The target is a bacterial chemoreceptor zinc-binding domain-containing protein.

Target sequence: MNDSEKKEKINAAISAHFAWFGRIKNAIATGKSEFNPDVVKADSKCEFGQWIYSDMRGMCPNEKVFQDIRTTHAEFHKLASEALSMALSGQQAAATNEIAPSGKLTILSGKLVLLLRQL

Starting binder: QLSPERRAEIFASFVDLLARISEHWERFSREERDLFAAFAEIVAIAQLNPELGLRRLRRNFSEEDFEAIKRIAERVGLDPDRFERAFRALQ

Predicted structure:
């Protein structure tokens, strides 16, 4: 993979993770979502997750960077699934707290973006 | 003077902007995607360290960069004046 292709995949991953804030916010507002929390929980199904579990390991400067990306991304999916589930079950305040400033999902989003700079 | 709470509200609004723009990712040029990623990095830094995020915004995000973000927002149906007001509040 050349540097241009890598940059494009990193940029797409950043975009995809910010999209979850909009999806969760919409679920909070409407009580509905086209996304199934059980499917969202799986970190291997999205395009970035497929990259993590295919050839990303050999592209990282060391094993720690790879594991930090993998585990942060997995935790992001876990928390996104939980926030979505809260929104769909009438727990709108709890879901809002996850995506608020200093919320758990918001912090993980920042960590993941900074980790992606190391690729 | 900008309170910590007001600063957090403004950076939260930029998360909303990025979320809305990301829904239209397939429609953007490489240059627009690069600009999106640069802005997203600043917003992400601000989630962890708001003072550092603000310094990075002021140092690394030019007036021309902001005008380009406004054009992207307008093209996807977002209100560019809302983003202008938020950006100016951080200056």
């Amino acid at each position: 993979m050349n540097d241009s292709e890598k940059k494009e995949k990193i940029n797409a991953a950043i975009s995809a993770h910010f999209a979850w804030f909009g999806r969760i916010k919409n679920a909070i507002a409407t009580g509905k979502s086209e996304f199934n929390p059980d499917v969202v929980k799986a970190d291997s199904k999205c395009e970035f997750g497929q990259w993590i579990y295919s050839d990303m390991r050999g592209m990282c400067p060391n094993e720690k960077v790879f594991q930090d990306i993998r585990t942060t991304h997995a935790e992001f999916h876990k928390l996104a699934s939980e926030a979505l589930s809260m929104a769909l079950s009438g727990q709108q305040a709890a879901a809002t707290n996850e995506i608020a400033p200093s919320g758990k999902l918001t912090i993980l989003s920042g960590k993941l973006v900074l980790l992606l700079r190391q690729l | 003077q900008l309170s910590p709470e007001r600063r957090a509200e403004i950076f939260a609004s930029f998360v909303d902007l990025l979320a809305r723009i990301s829904e239209h990712w397939e429609r953007f040029s490489r240059e627009e995607r690069d600009l999106f990623a640069a802005f997203a990095e600043i917003v992400a830094i601000a989630q962890l360290n708001p003072e550092l995020g603000l310094r990075r915004l002021r140092r690394n995000f030019s007036e021309e960069d902001f005008e380009a973000i406004k054009r992207i927002a307008e093209r996807v149906g977002l209100d560019p004046d809302r983003f202008e007001r938020a950006f100016r509040a951080l200056q």

Every structure and every effect on binding described here is a computed prediction, not a measurement.

Is the D34->S variant of the binder expected to bind the target more tightly than the starting design?

Prediction: No; binding is weaker. On the binder's second helix, D34 forms a salt bridge with target K7 and a hydrogen bond to target N11. Serine, shorter and uncharged, makes neither and only grazes N11, which probably explains the loss. The starting sequence remains the working design.

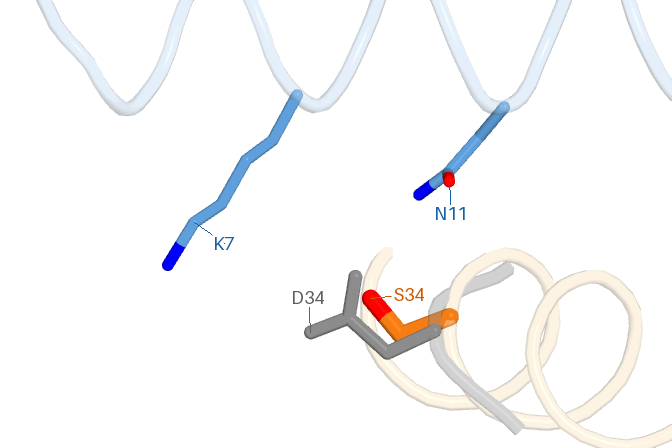
D34->S beside target K7 and N11, with the old side chain in gray, the new one in orange and target residues in blue. Only one of the repeated predictions is pictured each time, with dashes for its possible hydrogen bonds; the text follows the consensus of the predictions, so the two can differ.

Say we engineer D34->N/A38->D into the binder. Gain, loss, or no real change?

Prediction: A large gain. Binder N34 gives up the salt bridge to target K7 but keeps the hydrogen bond to N11 that serine lost. One turn along, where A38 had no stable contact, D38 pairs with the positive charge of target R117. Elsewhere, binder A44 gains packing on target L114, while binder R33 loses its salt bridge to target E8. The new charge pair is a plausible cause, but neither change is tested alone. Both enter the working design.

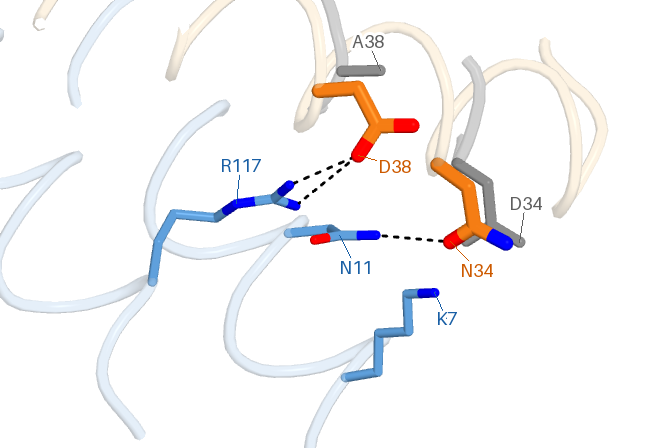
D34->N/A38->D with target K7, N11 and R117.

Is D38->K/A44->I worth synthesizing if the goal is tighter binding?

Prediction: No, it probably binds far worse. Lysine at binder position 38 removes the salt bridge and brings a like charge to the neighborhood of target R117. Binder A44 fits against target G110, V113 and L114; the bulkier isoleucine reaches F18 and S109 but loses L114. Either change could be responsible, and neither is kept.

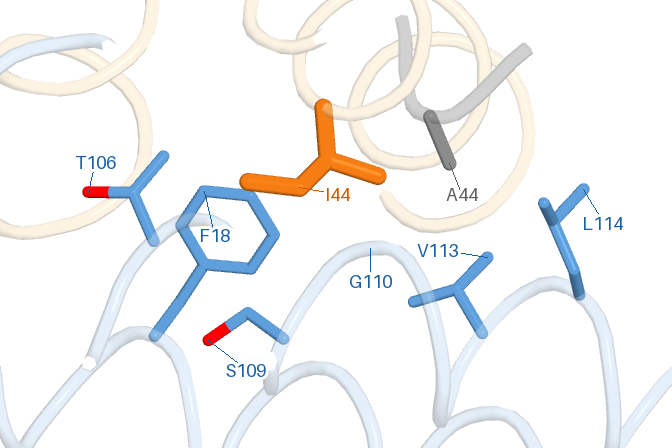
A44->I among target F18, S109, G110, V113 and L114.

Does the model have A37->G binding more tightly than the working design?

Prediction: No, binding is essentially unchanged. Binder A37 rests against target N11, whereas glycine only brushes N11 and R117. The backbone of binder R33 picks up a hydrogen bond to N11, and binder N34 packs against target K7, perhaps making up for the missing methyl group. Alanine stays.

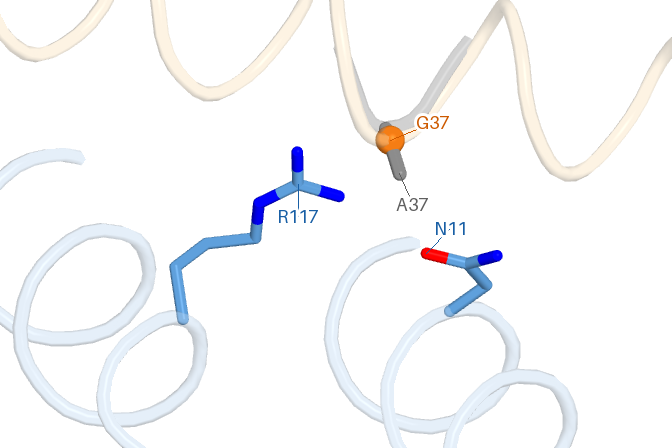
A37->G near target N11 and R117.

Suppose we put A40->K into the binder. Does it gain, lose, or hold steady?

Prediction: A large loss. Binder A40, on the second helix, lies in light contact with target I14, F18 and V113, all hydrophobic. With lysine there, no reliable bound arrangement emerges, so its contacts cannot be read. A long, charged side chain probably fits poorly in this space, and the change is dropped.

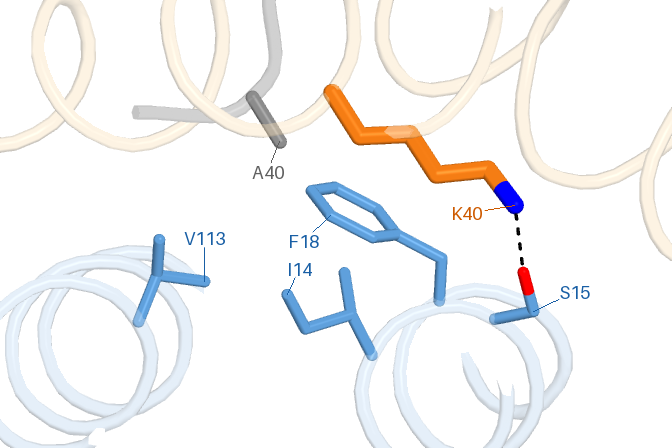
A40->K with target I14, S15, F18 and V113.

Would D16->E/A40->G be worth making for a tighter binder?

Prediction: No, it likely binds much more weakly. On the binder's first helix, E16 keeps the salt bridge that D16 makes with target K25. Binder G40 retains only a faint contact with target F18, and the bridge from binder D38 to target R117 disappears. Glycine may loosen the second helix, though the longer acid could also contribute. The working design keeps D16 and A40.

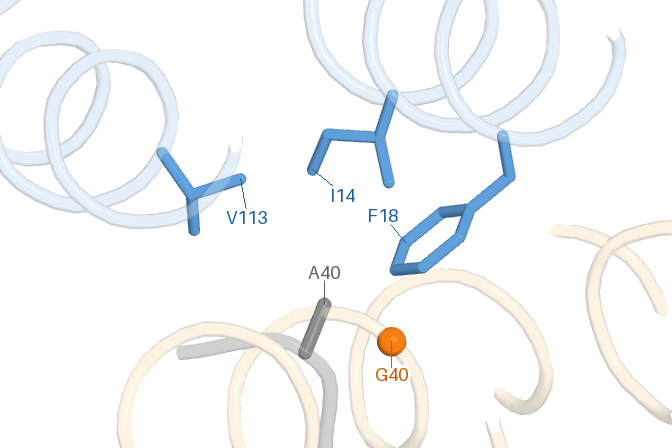
A40->G facing target I14, F18 and V113.

Is F36->Q predicted to hold the target more tightly than the working design does?

Prediction: No, it binds about as well. Binder F36 lies against target I14 and S15, and glutamine makes no lasting contact in its place. Meanwhile, binder A40 settles onto target F18 and binder L48 onto target I107. The ring appears dispensable, possibly because other contacts compensate, but with nothing gained F36 stays.

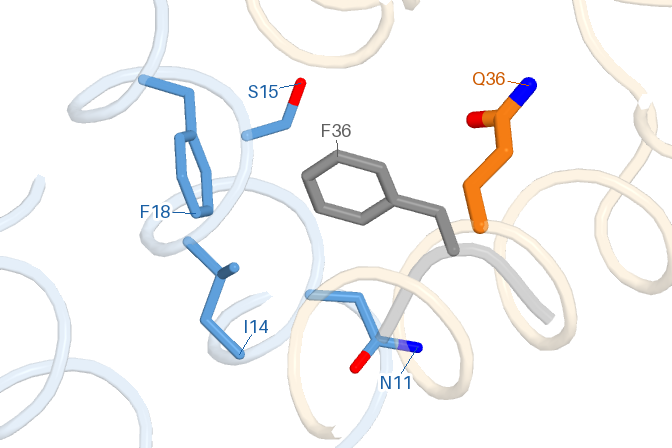
F36->Q near target N11, I14, S15 and F18.

Say we introduce W25->D. Gain, loss, or no real change?

Prediction: A large loss. W25, on the binder's first helix, spreads its rings over target N11, A12 and S15. Aspartate still touches S15 and hydrogen-bonds to it, but no longer packs against the other two. A hydrogen bond seems a poor exchange for that broad cover, so tryptophan is retained.

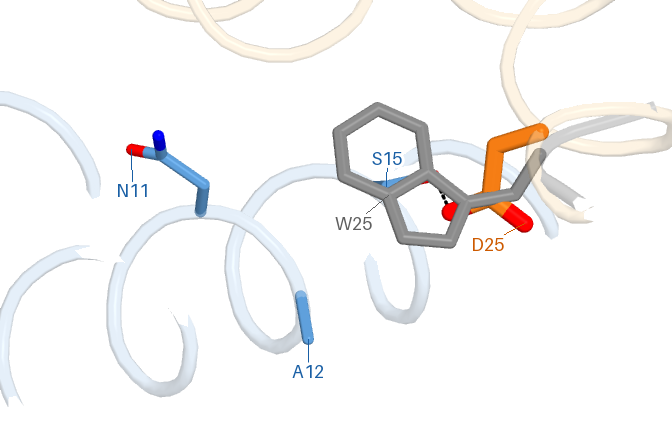
W25->D against target N11, A12 and S15.

If we want tighter binding, should we synthesize A19->L/R33->Y?

Prediction: No, it probably binds far worse. In the working design, binder A19 on the first helix just reaches target F18, F21 and G22, and binder R33 on the second skims target N11. The variant yields no trustworthy complex. Leucine may crowd the target helix near G22, but the tyrosine cannot be ruled out. Both changes are discarded.

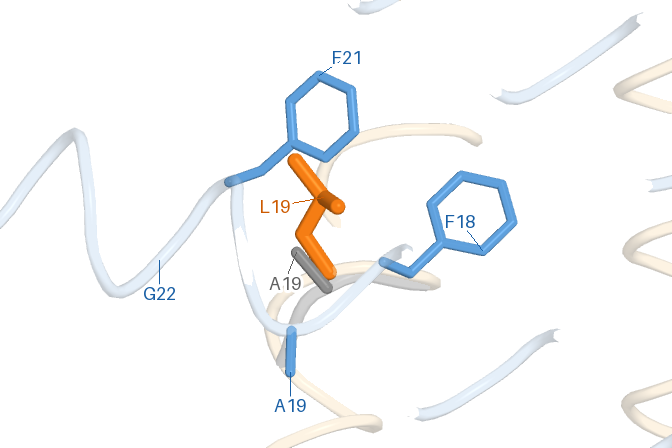
A19->L near target F18, A19, F21 and G22, with the variant overlaid on the working design's pose.

Should we expect A37->L to bind more tightly than the working design?

Prediction: No; binding is much weaker. Leucine keeps binder A37's contact with target N11 and adds target I14, so the contacts alone do not explain the loss. Since glycine is tolerated here and leucine is not, the likely issue is bulk where the helices need to sit close. A37 remains.

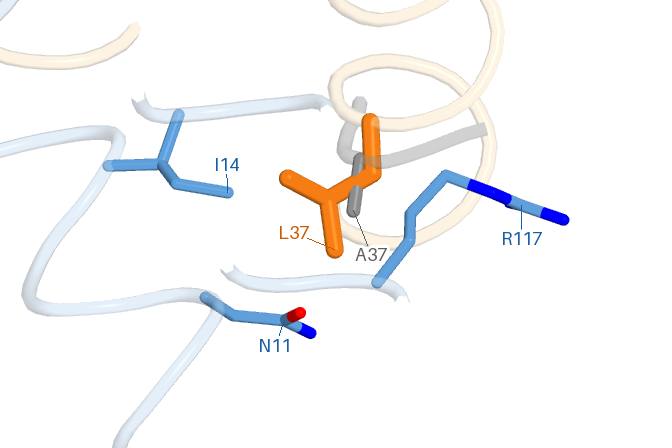
A37->L with target N11, I14 and R117.

Imagine building A12->K/D38->E into the binder. Better, worse, or the same?

Prediction: Much worse. Binder A12, on the first helix, sits against P101 in a target loop. Lysine keeps that contact but places its positive charge near target K25. Binder E38, although still acidic, fails to keep the salt bridge with target R117, suggesting that length matters as well as charge. Repulsion, the lost bridge or both may be at work, and neither change carries forward.

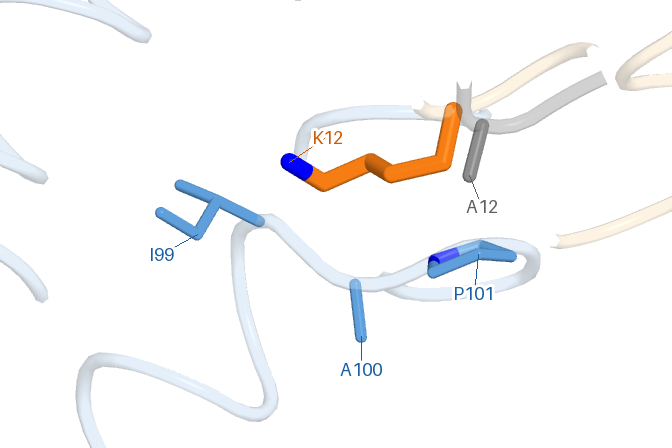
A12->K beside target I99, A100 and P101.

Is A40->L a good candidate to make if we are after a tighter binder?

Prediction: No, it likely binds far more weakly. Leucine might seem a natural partner for target I14, F18 and V113, which binder A40 touches only lightly. Yet, as with lysine, no dependable bound structure results. That a charged and a hydrophobic residue fare alike points to a shortage of room. Alanine is kept.

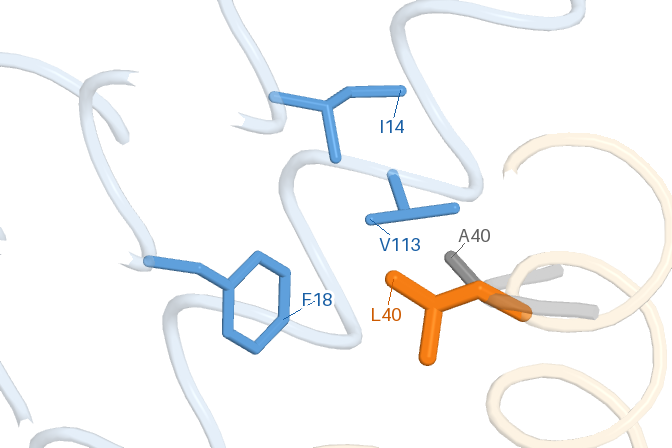
A40->L facing target I14, F18 and V113.

Is D16->N/E41->Q modelled to bind more tightly than the working design?

Prediction: No; binding is far weaker. Each change swaps a binder acid for its neutral amide. N16 hardly contacts target K25, where D16 forms a salt bridge. Q41, on the second helix, touches target V113 but offers R117 a hydrogen bond in place of E41's salt bridge, and binder D38 loses its bridge to R117 too. Charge pairing probably matters, though the two changes cannot be weighed separately. Both acids stay.

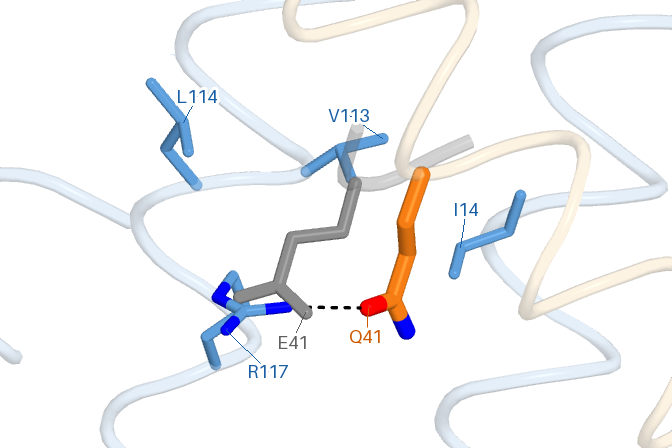
E41->Q with target I14, V113, L114 and R117.

Say we engineer F11->I into the binder. Gain, loss, or no real change?

Prediction: A gain. Neither phenylalanine nor isoleucine at this first-helix position keeps in contact with the target, so the effect looks indirect. Binder A40 now packs against target F18, binder I45 against target L114, and binder Q47 hydrogen-bonds to target S109, while binder S22 and F36 lose their packing on target F18 and I14, respectively. The smaller side chain may let the binder's helices settle differently, but some of these shifts also occur in weaker variants, so the cause is uncertain. I11 joins the working design.

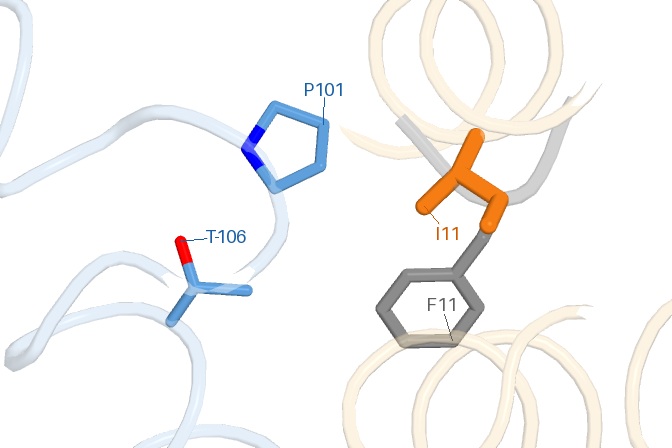
F11->I with target P101 and T106.

Is V15->I/Q47->I worth synthesizing in pursuit of tighter binding?

Prediction: Probably not; binding looks unchanged. Binder V15, on the first helix, touches target F18 and F21, while I15 keeps only F21. On the second helix, binder Q47 hydrogen-bonds to target S109 and the backbone of G110. Isoleucine cannot make those bonds, but it keeps the packing on T106 and G110 and adds I107. Hydrophobic contact may offset the lost polar bonds. The working design is left as it is.

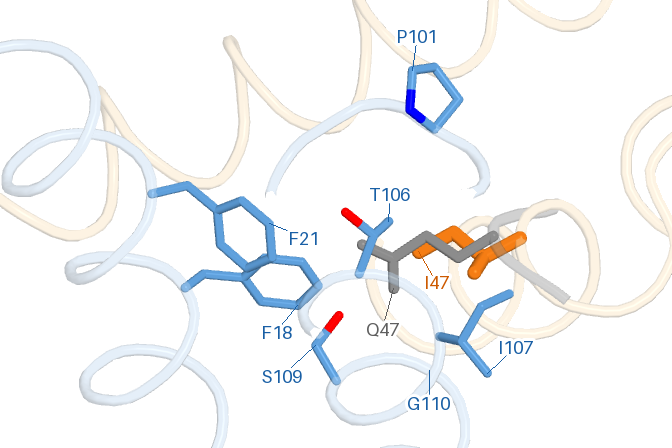
Q47->I among target T106, I107, S109 and G110.

Is A19->S expected to bind more tightly than the working design?

Prediction: No, there is no real difference. Binder A19 lightly contacts target F18, A19, F21 and G22, and serine packs against F21. Being only a little larger than alanine, it seems to fit without disturbing its neighbors, but its hydroxyl gains no hydrogen bond to the target. Alanine remains.

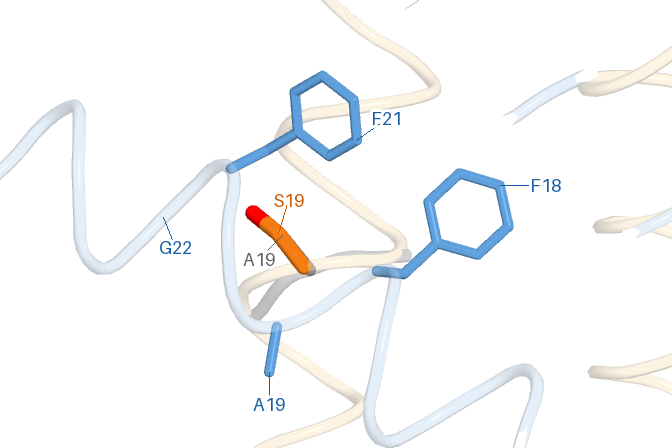
A19->S near target F18, A19, F21 and G22.

Suppose the binder carries L18->M/L48->N. Does it gain, lose, or stay level?

Prediction: A loss. On the binder's first helix, M18 packs against target F18 as L18 does. On the second, L48 covers target I107, G110 and K111, and polar asparagine holds none of them. Binder R30 also loses its hydrogen bond to target S4. The lost leucine packing is the more obvious suspect, although methionine may share the blame. Both leucines are retained.

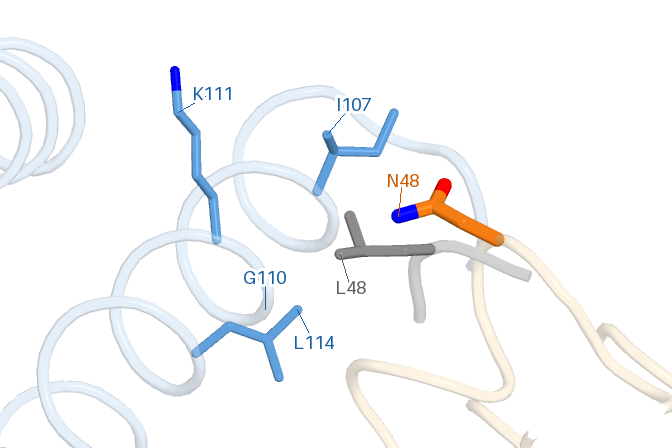
L48->N beside target I107, G110, K111 and L114.

Would A19->V be worth making if tighter binding is the aim?

Prediction: No, it probably binds worse. Valine turns binder A19's light touch on target F18 into closer packing. However, binder V15 loses target F18 and F21, and binder S22 loses its hydrogen bond to the backbone of target S15. The branched side chain may prop the helices apart, which would fit with serine being tolerated and the leucine-containing variant faring badly. The change is not adopted.

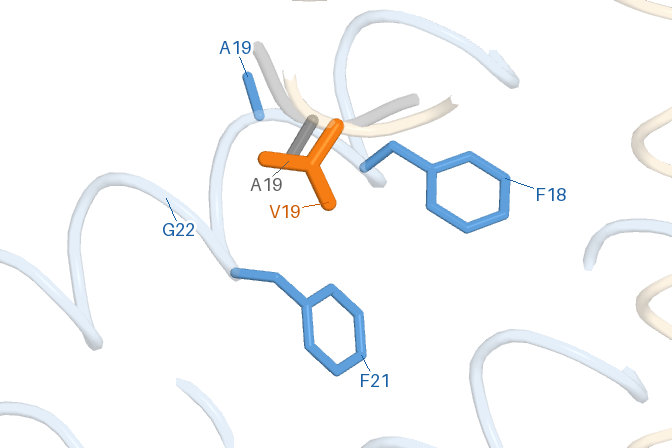
A19->V near target F18, A19, F21 and G22.

The best design overall carries F11->I/D34->N/A38->D. It has a confidently modelled interface and is predicted to bind far better than the starting binder.

Final binder: QLSPERRAEIIASFVDLLARISEHWERFSREERNLFADFAEIVAIAQLNPELGLRRLRRNFSEEDFEAIKRIAERVGLDPDRFERAFRALQ

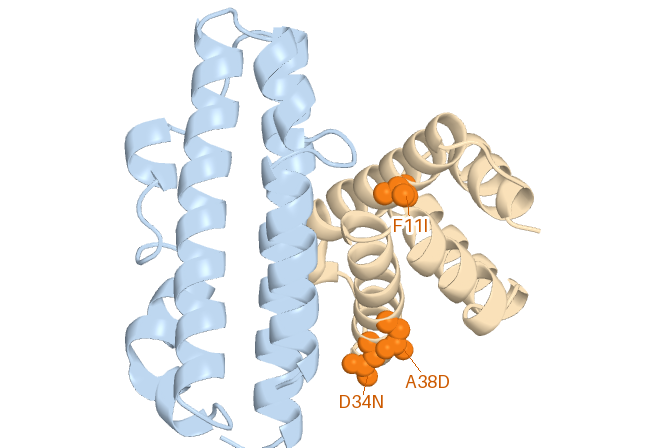
The final complex, with the target in pale blue, the binder in pale orange and the side chains that differ from the start as orange spheres.

What, then, does this target want from a binder? The predictions favor acids facing its positive charges: binder D38 and E41 at target R117, and binder D16 at target K25. Variants that neutralize, reverse or lengthen these acids all fare worse, though each carries a second change. Binder position 34 appears to want a hydrogen bond to target N11, which aspartate and asparagine supply and serine does not.

They also favor broad cover from binder W25 over target N11, A12 and S15, and hydrophobic packing from binder V15 and L18 at target F18 and from binder L48 near target I107. Isoleucine is preferred to phenylalanine at binder position 11, for reasons that seem indirect, while positions 36 and, less certainly, 15 and 47 allow some variation.

Where the helices lie close, the predictions favor small binder residues: alanine or serine at 19, alanine or glycine at 37, alanine at 40 and, on weaker evidence, alanine at 12 and 44. Avoid adding bulk at these positions, even when the facing surface is hydrophobic, and be wary of bringing new positive charge near target K25 or R117.